# Design review: an antibody Fv against the CBM2 domain of endoglucanase A

Target, the CBM2 domain of *Thermobispora bispora* endoglucanase A: QPPAGRACEATYALVNQWPGGFQAEVTVKNTGSSPINGWTVQWTLPSGQSITQLWNGDLSTSGSNVTVRNVSWNGNVPAGGSTSFGFLGSGTGQLSSSITCSAS

Starting Fv: VH: QVQLVQSGAEVKKPGASVKVSCKASGYSSTILFVHWVRQAPGQGLEWMGYIILVFGYAKYAQNFQDRVTMTRDTSISTAYMELSRLRSDDTAVYYCARDNERHYSGAFAYWGQGTTVTVSS VL: DIVMSQSPSSLSASVGDRVTITCKSSQSVLYSIINRYRLAWYQQKPGKSPKLLIYWADELESGVPDRFSGSGSGTDFTLTISSLQPEDFATYYCQQSLKLWTFGQGTKLEIK

Modelled complex:
């Protein structure tokens, strides 16, 4: 349960695409009324998609489940502010599931 | 230590092509964007484009689209930049460069040592 | 294209001086999603590759002495050297990376 007034939303954007690969960016927005001091973004990779490189985030995977946590310099987000991370992937770049965000 | 090591100096005649290599080695030789930047004698820095090593996808500066080709060999962590139909004003030092893997800001934290290309008749 | 203009094109200074170099972009280089400017500063000595000093307009790259600092907002940016050292005589470039990559024309800093 996040502290009162802390909330975030993650928005996925396809930045570029080429045969067999893509570049994506995920925006993390503080939708709460207080500064957040960390964020975690999660989603499930669609079949045939993989993440090859990710920056500005700390990636871990379990099967097709993806977790990205903030790095040392982008976890503090003021109310109404945003940050982002990006990645390269194999496949077409479409999401098959919603992308979620948890604030700390 | 991240190192970008480039091929040696080249002397070419007008109308020829040159292919410069940039090998990534050291602590982080993993595949990201490799940028190419040139500098004519006494002049400033000019961005030419980048290649994404793992995919071979390249994006070129408009001024170079007709004459530049960027390729790679992932088995040896090497990017290549080939400039064709050379003119005397292509005489320059050609650099490869890349962003810092700790913070991708668009700033080039790592640079190759540069490759001098001289185009003269 | 975003054009980057530096001033002055050259200057002379003495060891110990405070030096400022300015850079102006033809349009904003703010990456609004993270509220940071995609603006970098480099130092280049003759015959050597450029060396990154500052990223995101005001963040000091690891290993760069803290006498270097960056500031600015909107389209106007400044590199400051608070107390000039003998090894600081070089050419300095600003660079934007919001829309593709473009460099300023450079500022040559010479010993007086």
């Amino acid at each position: 349960q996040p502290p009162a007034g802390r909330a975030c939303e993650a928005t996925y954007a396809l930045v570029n695409q080429w045969p067999g690969g893509f570049q994506a960016e995920v925006t993390v927005k503080n939708t709460g009324s207080s500064p957040i001091n960390g964020w975690t973004v999660q989603w499930t990779l669609p079949s045939g998609q993989s993440i090859t490189q990710l920056w500005n985030g700390d990636l871990s995977t379990s099967g097709s489940n993806v977790t990205v946590r903030n790095v040392s310099w982008n976890g503090n987000v003021p109310a109404g502010g945003s940050t982002s991370f990006g990645f390269l992937g194999s496949g077409t770049g479409q999401l098959s599931s919603s992308i979620t965000c948890s604030a700390s | 230590q991240v190192q970008l090591v480039q091929s040696g100096a080249e002397v070419k005649k007008p109308g020829a092509s040159v292919k410069v290599s940039c090998k990534a080695s050291g602590y982080s030789s993993t595949i990201l964007f490799v940028h190419w930047v040139r500098q004519a004698p006494g002049q400033g820095l000019e961005w030419m484009g980048y290649i994404i090593l793992v995919f071979g996808y390249a994006k070129y500066a408009q001024n170079f689209q007709d004459r530049v080709t960027m390729t790679r060999d992932t088995s040896i962590s090497t990017a290549y930049m080939e400039l064709s139909r050379l003119r005397s004003d292509d005489t320059a030092v050609y650099y490869c460069a890349r962003d810092n893997e700790r913070h991708y800001s668009g700033a080039f934290a790592y640079w190759g040592q540069g490759t001098t290309v001289t185009v003269s008749s | 294209d975003i054009v980057m203009s530096q001033s002055p094109s050259s200057l002379s200074a003495s060891v110990g001086d405070r030096v400022t170099i300015t850079c102006k972009s033809s349009q904003s280089v703010l990456y609004s999603i993270i509220n940071r400017y995609r603006l970098a500063w480099y130092q280049q000595k003759p015959g050597k590759s450029p060396k990154l000093l500052i990223y995101w307009a005001d963040e000091l790259e690891s290993g760069v002495p803290d006498r270097f600092s960056g500031s600015g907002s909107g389209t106007d940016f400044t590199l400051t050297i608070s107390s000039l050292q003998p090894e600081d005589f070089a050419t300095y470039y600003c660079q934007q990376s919001l829309k593709l990559w473009t460099f300023g024309q450079g500022t040559k800093l010479e010993i007086k």

The site is a face of beta strands and adjoining loops, where the target's Trp18, Trp55, Trp73 and Leu88 lie among polar residues such as Asn16, Glu25, Gln53 and Asn56. At the start, CDR-H1 meets Gln53 and Trp55, CDR-H2 covers Trp18 and Leu88, CDR-H3 reaches Trp55, Asn56 and Trp73, and CDR-L1 lies by Glu25.

Binder residues are marked VH or VL, and unmarked residues are the target's. Numbering is sequential along each chain. All structures and outcomes here are computed predictions, with no affinity measurements behind them.

## CDR-L1 and Glu25

Design 1, VL Ile34His, scores below the starting Fv. The isoleucine rests against Thr83 and Ser84, whereas the histidine lies against Glu25 and hydrogen-bonds to it. The pose shifts, separating VH Ile52 from Leu88 and VH Tyr57 from Asn16, and these losses may outweigh the new bond. The start remains the working design, which is replaced only when a variant scores above it.

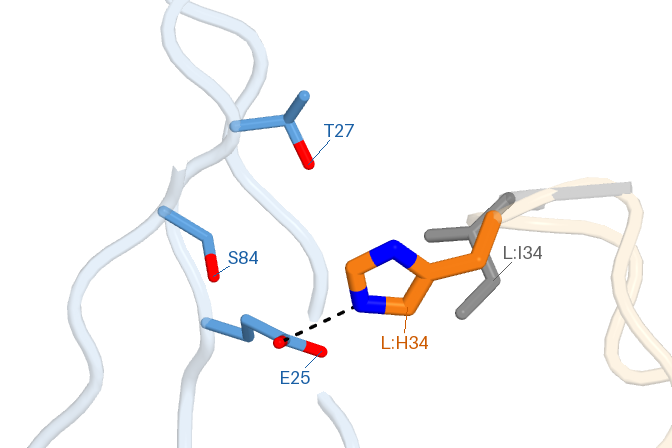
VL Ile34His near Glu25, Thr27 and Ser84, with the old binder laid onto the new pose, the old side chain gray, the new one orange and target residues blue. In every panel, a dashed line is a polar contact in that particular model; the text follows the consensus of the predictions, so the two can differ.

Design 2 makes VL Tyr31Thr and is predicted to bind worse. The tyrosine hydrogen-bonds to Glu25, while threonine makes no lasting contact with the target. It also has a hydroxyl, but is probably too short to reach the carboxylate.

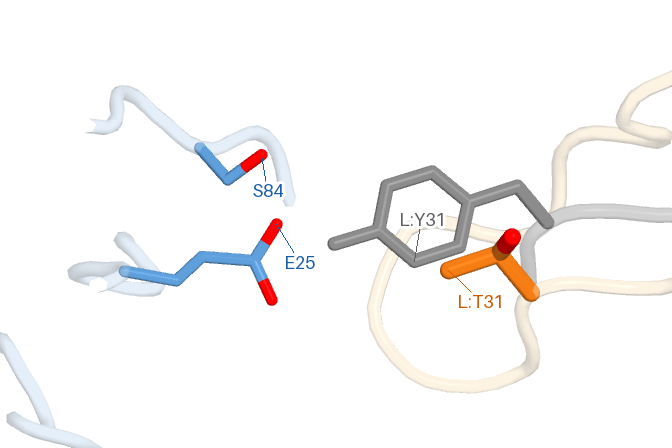
VL Tyr31Thr with the target's Glu25 and Ser84.

## The VH loops over Trp18 and Trp55

With VH Phe55Tyr in CDR-H2, design 3 scores level with the working design. Both rings lie against Trp18, Gly21, Leu88 and Ser90. Tyrosine adds hydrogen bonds to Thr52, Ser90 and the backbone of Gly89 and Ser90, which may only repay the cost of taking its hydroxyl out of water. Phenylalanine stays.

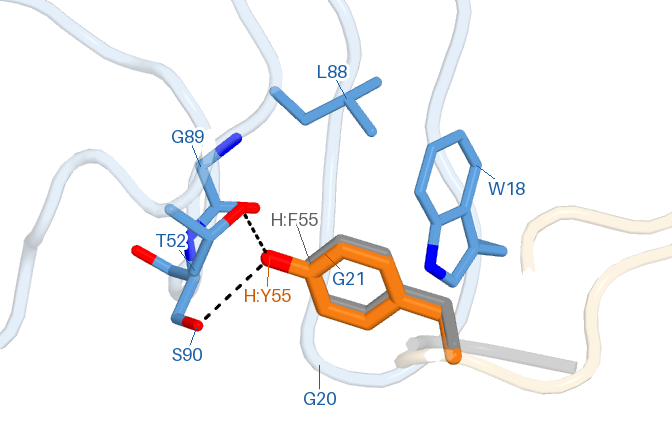
VH Phe55Tyr among Trp18, Gly21, Thr52, Leu88, Gly89 and Ser90.

Design 4, VH Tyr104Gln in CDR-H3, is predicted to bind worse. Glutamine still touches Trp55, but the position's backbone hydrogen bond to Asn56 disappears, as does the contact of VH Tyr57 with Asn16. A polar amide is plausibly a poorer partner than an aromatic ring for the tryptophan.

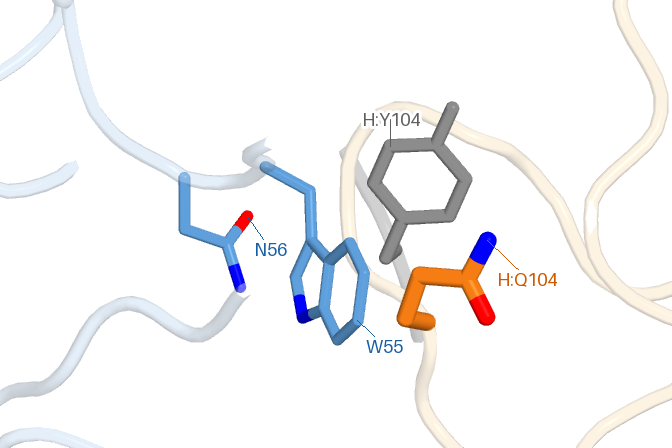
VH Tyr104Gln beside Trp55 and Asn56.

VH Ile52Phe in CDR-H2 puts design 5 below the working design. The ring meets the same Trp18 and Leu88 as the isoleucine, while VH Tyr57 no longer rests on Asn16. The extra bulk finds no new partner and may disturb its neighbors.

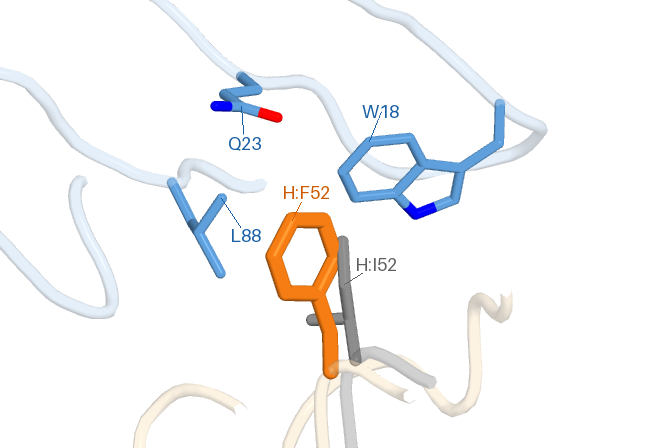
VH Ile52Phe with Trp18, Gln23 and Leu88.

Design 6 carries VH Phe33Ser in CDR-H1, and its predicted binding is worse. Phenylalanine leans on Trp55, but serine holds no stable contact. The pose moves, and CDR-H2 gives up contacts with Leu88 and Asn16, suggesting that this ring helps seat the Fv.

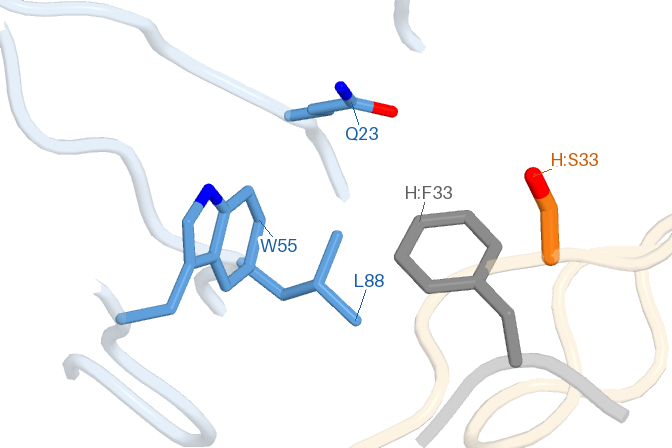
VH Phe33Ser near Gln23, Trp55 and Leu88.

## Around Gln53, Asn56 and Asn16

Design 7 combines VH Ile31Leu, VH Tyr57Ile and VL Ile33Asn, and scores about the same as the working design. VH Leu31 only grazes Gln53, without the earlier backbone hydrogen bond, and VH Ile57 keeps Trp18 but loses Asn16. VL Asn33 exchanges contact with Thr27 for a hydrogen bond to Glu25 and backbone bonds to Ser82 and Thr83. Gains and losses may cancel, and none of the mutations is kept.

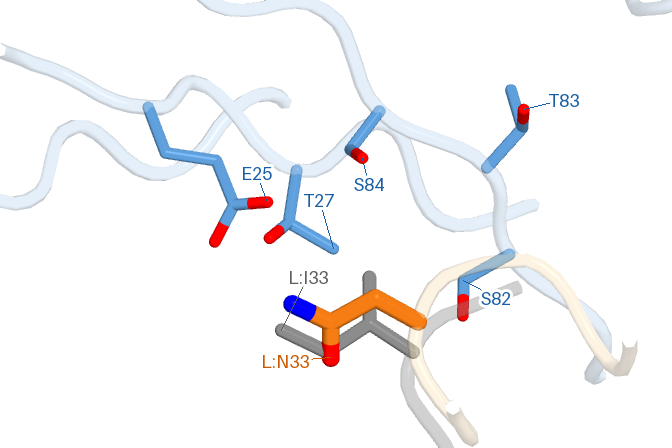
VL Ile33Asn with Glu25, Thr27, Ser82, Thr83 and Ser84.

Design 8, VH Leu32Ser in CDR-H1, is predicted to bind better. Leucine presses against Gln53, whereas serine just brushes Gln53 and Leu88. Elsewhere, the backbone of VL Ile33 gains a hydrogen bond to Ser82. The local contacts do not clearly explain the gain, though a small polar residue may suit the glutamine's surroundings better. This becomes the working design.

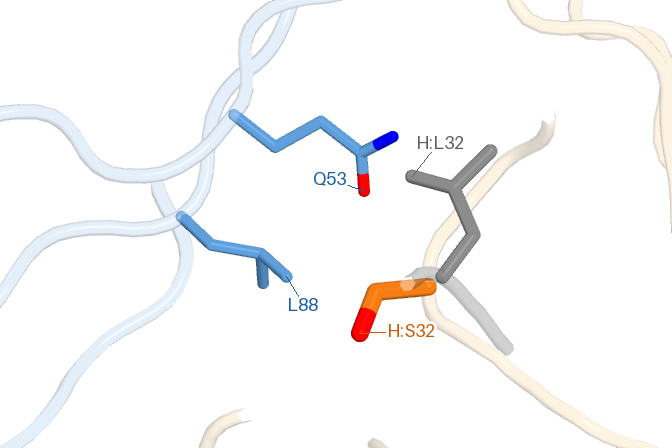
VH Leu32Ser beside Gln53 and Leu88.

VH Tyr104Met lifts design 9 above the working design. Methionine retains the Trp55 contact, and although its backbone no longer bonds to Asn56, the backbones of VH Arg102 and VH His103 now do. A flexible nonpolar chain may let the loop settle more comfortably. Glutamine loses the same bond in design 4, so that loss alone is unlikely to decide the outcome. Methionine is carried forward.

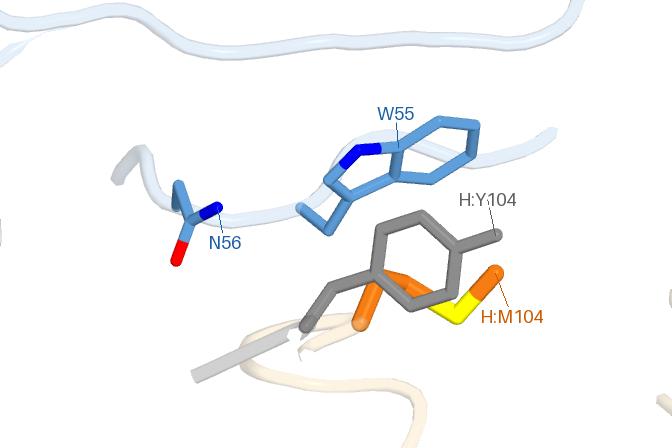
VH Tyr104Met with Trp55 and Asn56.

Design 10 introduces VH Tyr57Ser in CDR-H2 and scores below design 9. Serine still touches Trp18 but loses Asn16. VH Ile52 also parts from Leu88, and VH Phe55 from Gly89 and Ser90. Since isoleucine is tolerated within design 7's combination, bulk that supports the loop may matter more than the Asn16 bond.

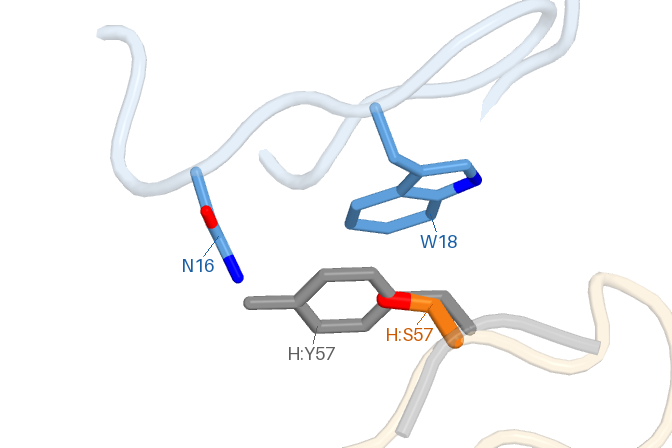
VH Tyr57Ser next to Asn16 and Trp18.

## CDR-H3 and the surface between Trp55 and Glu25

Design 11 brings together VH Thr30Asn, VH Glu101Pro and VL Ile34His, and is predicted to bind better. VH Asn30 lightly touches Gln53, where threonine has no regular contact. VH Pro101 trades the glutamate's hydrogen bond to Gln53 for contact with Trp55 and a backbone bond to Asn56. VL His34 leaves Thr83 and Ser84 to bond with Glu25.

The pose shifts, with VH Tyr50 replacing VH Tyr57 as Asn16's partner and VH Val54 reaching Thr52. Proline may steady CDR-H3, but no single mutation can take the credit. VL Ile34His alone is unfavorable in design 1, so its effect either depends on context or is outweighed here. All three mutations enter the working design.

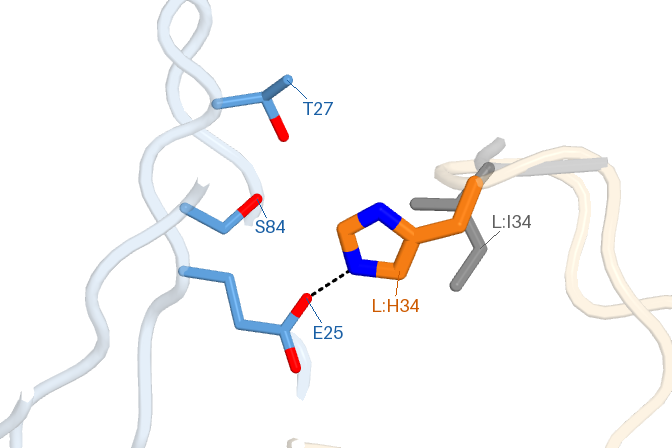
VL Ile34His near Glu25, Thr27 and Ser84, with the old binder overlaid on the new pose.

With VH Tyr57Ile, VH Arg102Trp and VH Met104Gln, design 12 scores far below the working design. The first two keep their respective partners, Trp18 and Trp73. VH Met104 by now nestles among Glu25, Trp55, Ser84 and Phe85, and glutamine replaces that fit with hydrogen bonds to Glu25, Trp55 and Ser84. VH Pro101 also loses Trp55. A penalty for burying an amide would agree with design 4, but the other mutations may contribute.

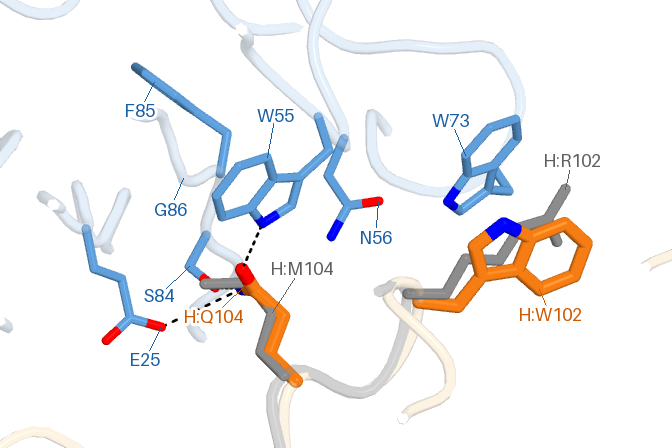
VH Met104Gln and VH Arg102Trp with Glu25, Trp55, Asn56, Trp73, Ser84 and Phe85.

Design 13, VH Met104Phe, leaves predicted binding essentially unchanged. The ring keeps methionine's partners and adds Gly86, while VL Arg38 loses its salt bridge to Glu25. The spot appears to accept either nonpolar side chain, and methionine stays.

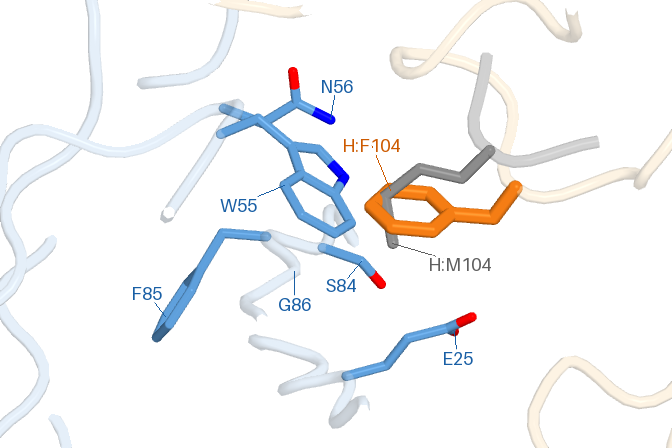
VH Met104Phe among Glu25, Trp55, Ser84, Phe85 and Gly86.

## CDR-H1 beside Gln53

Design 14 makes VH Ser32Pro and is predicted to bind worse. In the current pose, serine hydrogen-bonds to Gln53. Proline gives this up and leans on Trp55, while VH Pro101 loses Trp55 and VH Phe33 loses Leu88. Together with design 8, this suggests a preference for a small polar residue here.

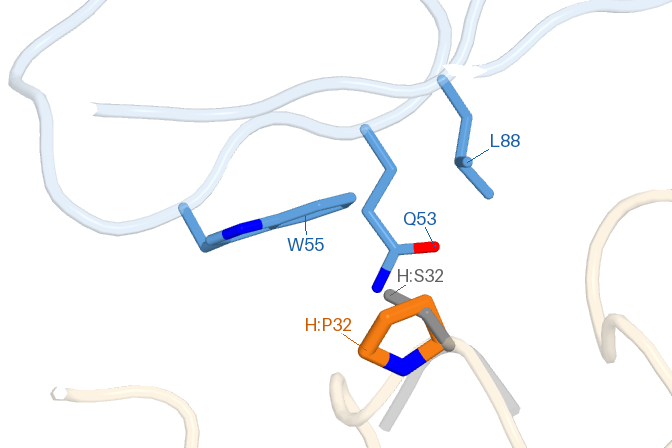
VH Ser32Pro with Gln53, Trp55 and Leu88.

VH Ile31Leu, alone in design 15, scores on a par with the working design. Either isomer only skims Gln53, so the shape of this side chain probably matters little. VH Asn30 gains contact with Trp55, but the VL Arg38 salt bridge is lost. Isoleucine is retained.

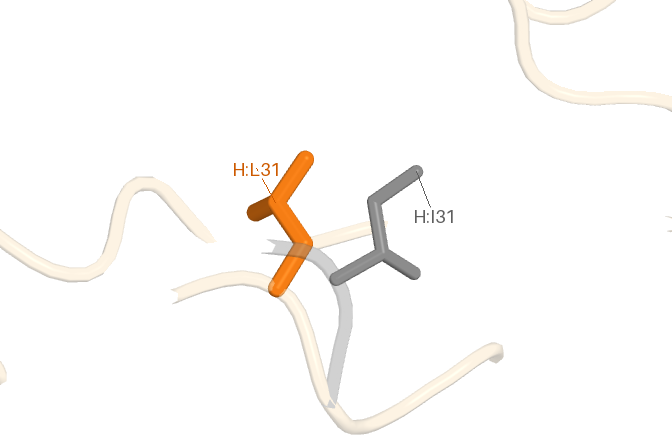
VH Ile31Leu, with no target residue near enough to be drawn.

## The Trp18, Ala13 and Trp55 patches

Design 16, VH Phe55Ile, scores below the working design. Phenylalanine spans Trp18, Gly21, Thr52, Leu88, Gly89 and Ser90, of which isoleucine keeps only Trp18. Some CDR-L1 contacts disappear too. With tyrosine tolerated in design 3, the position seems to need a broad aromatic ring, and hydrophobicity alone falls short.

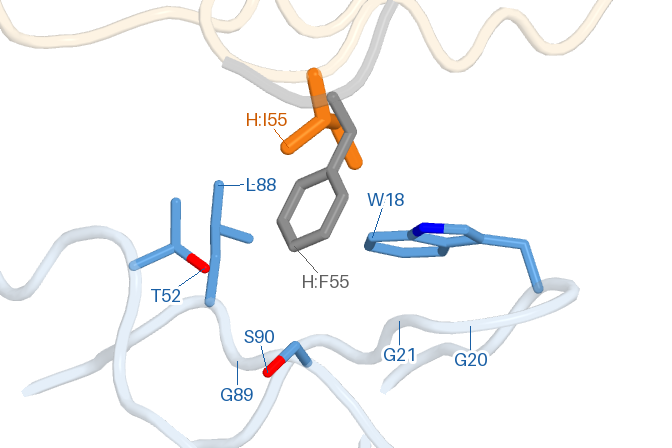
VH Phe55Ile near Trp18, Gly21, Thr52, Leu88, Gly89 and Ser90.

Design 17 carries VL Ile33Ser and is predicted to bind about as well as the working design. Isoleucine rests on Ala13, while serine makes only glancing contact with Ala13, Glu25 and Thr27. VL His34 loses its Glu25 bond as well, so neither interaction appears essential. The mutation is not kept.

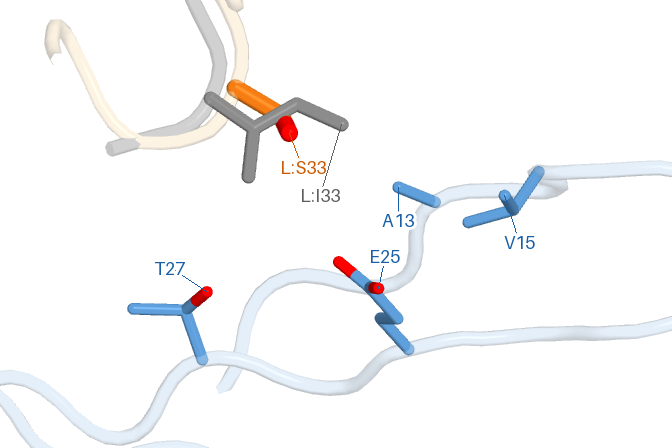
VL Ile33Ser with Ala13, Val15, Glu25 and Thr27.

For design 18, VH Pro101Tyr, the score stays about level. Tyrosine preserves both the Trp55 contact and the backbone bond to Asn56, which argues against a special need for proline's rigidity. VH Ser32 loses its Gln53 bond at no evident net cost. Proline remains.

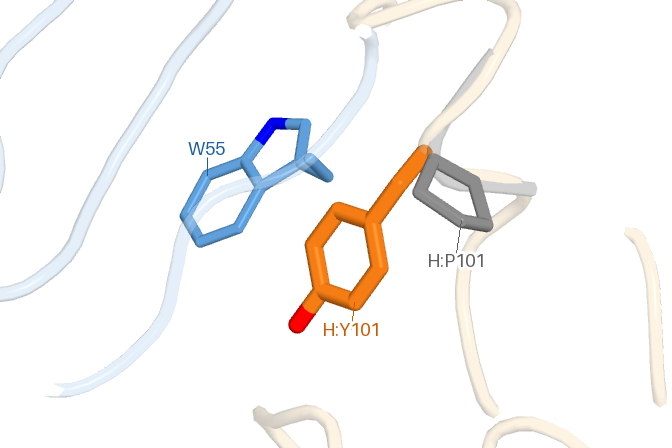
VH Pro101Tyr beside Trp55.

## The interface as a whole

Design 11 is the best overall and scores far above the start. It carries VH Thr30Asn, VH Leu32Ser, VH Glu101Pro, VH Tyr104Met and VL Ile34His.

Final Fv: VH: QVQLVQSGAEVKKPGASVKVSCKASGYSSNISFVHWVRQAPGQGLEWMGYIILVFGYAKYAQNFQDRVTMTRDTSISTAYMELSRLRSDDTAVYYCARDNPRHMSGAFAYWGQGTTVTVSS VL: DIVMSQSPSSLSASVGDRVTITCKSSQSVLYSIHNRYRLAWYQQKPGKSPKLLIYWADELESGVPDRFSGSGSGTDFTLTISSLQPEDFATYYCQQSLKLWTFGQGTKLEIK

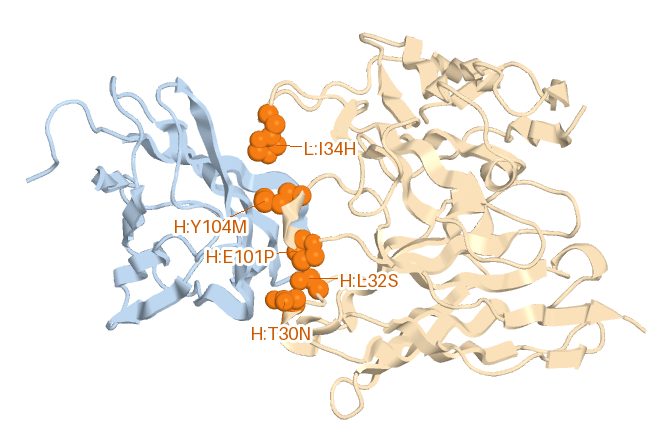
The whole final complex, with the target pale blue, the binder pale orange and side chains that differ from the start as orange spheres.

The predictions favor nonpolar cover for the target's tryptophans and the strands beside them. Around Trp18, that means phenylalanine or tyrosine at VH 55, isoleucine over phenylalanine at VH 52, and a substantial side chain at VH 57. Around Trp55, they favor methionine or phenylalanine at VH 104 and accept proline or tyrosine at VH 101. VH Phe33, which ends up against Gln23 and Leu88, also looks worth keeping.

Among the polar contacts, the predictions favor a small serine at VH 32 beside Gln53 and a tyrosine at VL 31 long enough to reach Glu25. VH 31 and VL 33 appear more tolerant. The changes to avoid, on these predictions, are shrinking the interface aromatics to serine or threonine, placing glutamine at VH 104, and placing leucine or proline at VH 32. Added hydrogen bonds do not reliably improve predicted binding, especially when they replace a close nonpolar fit.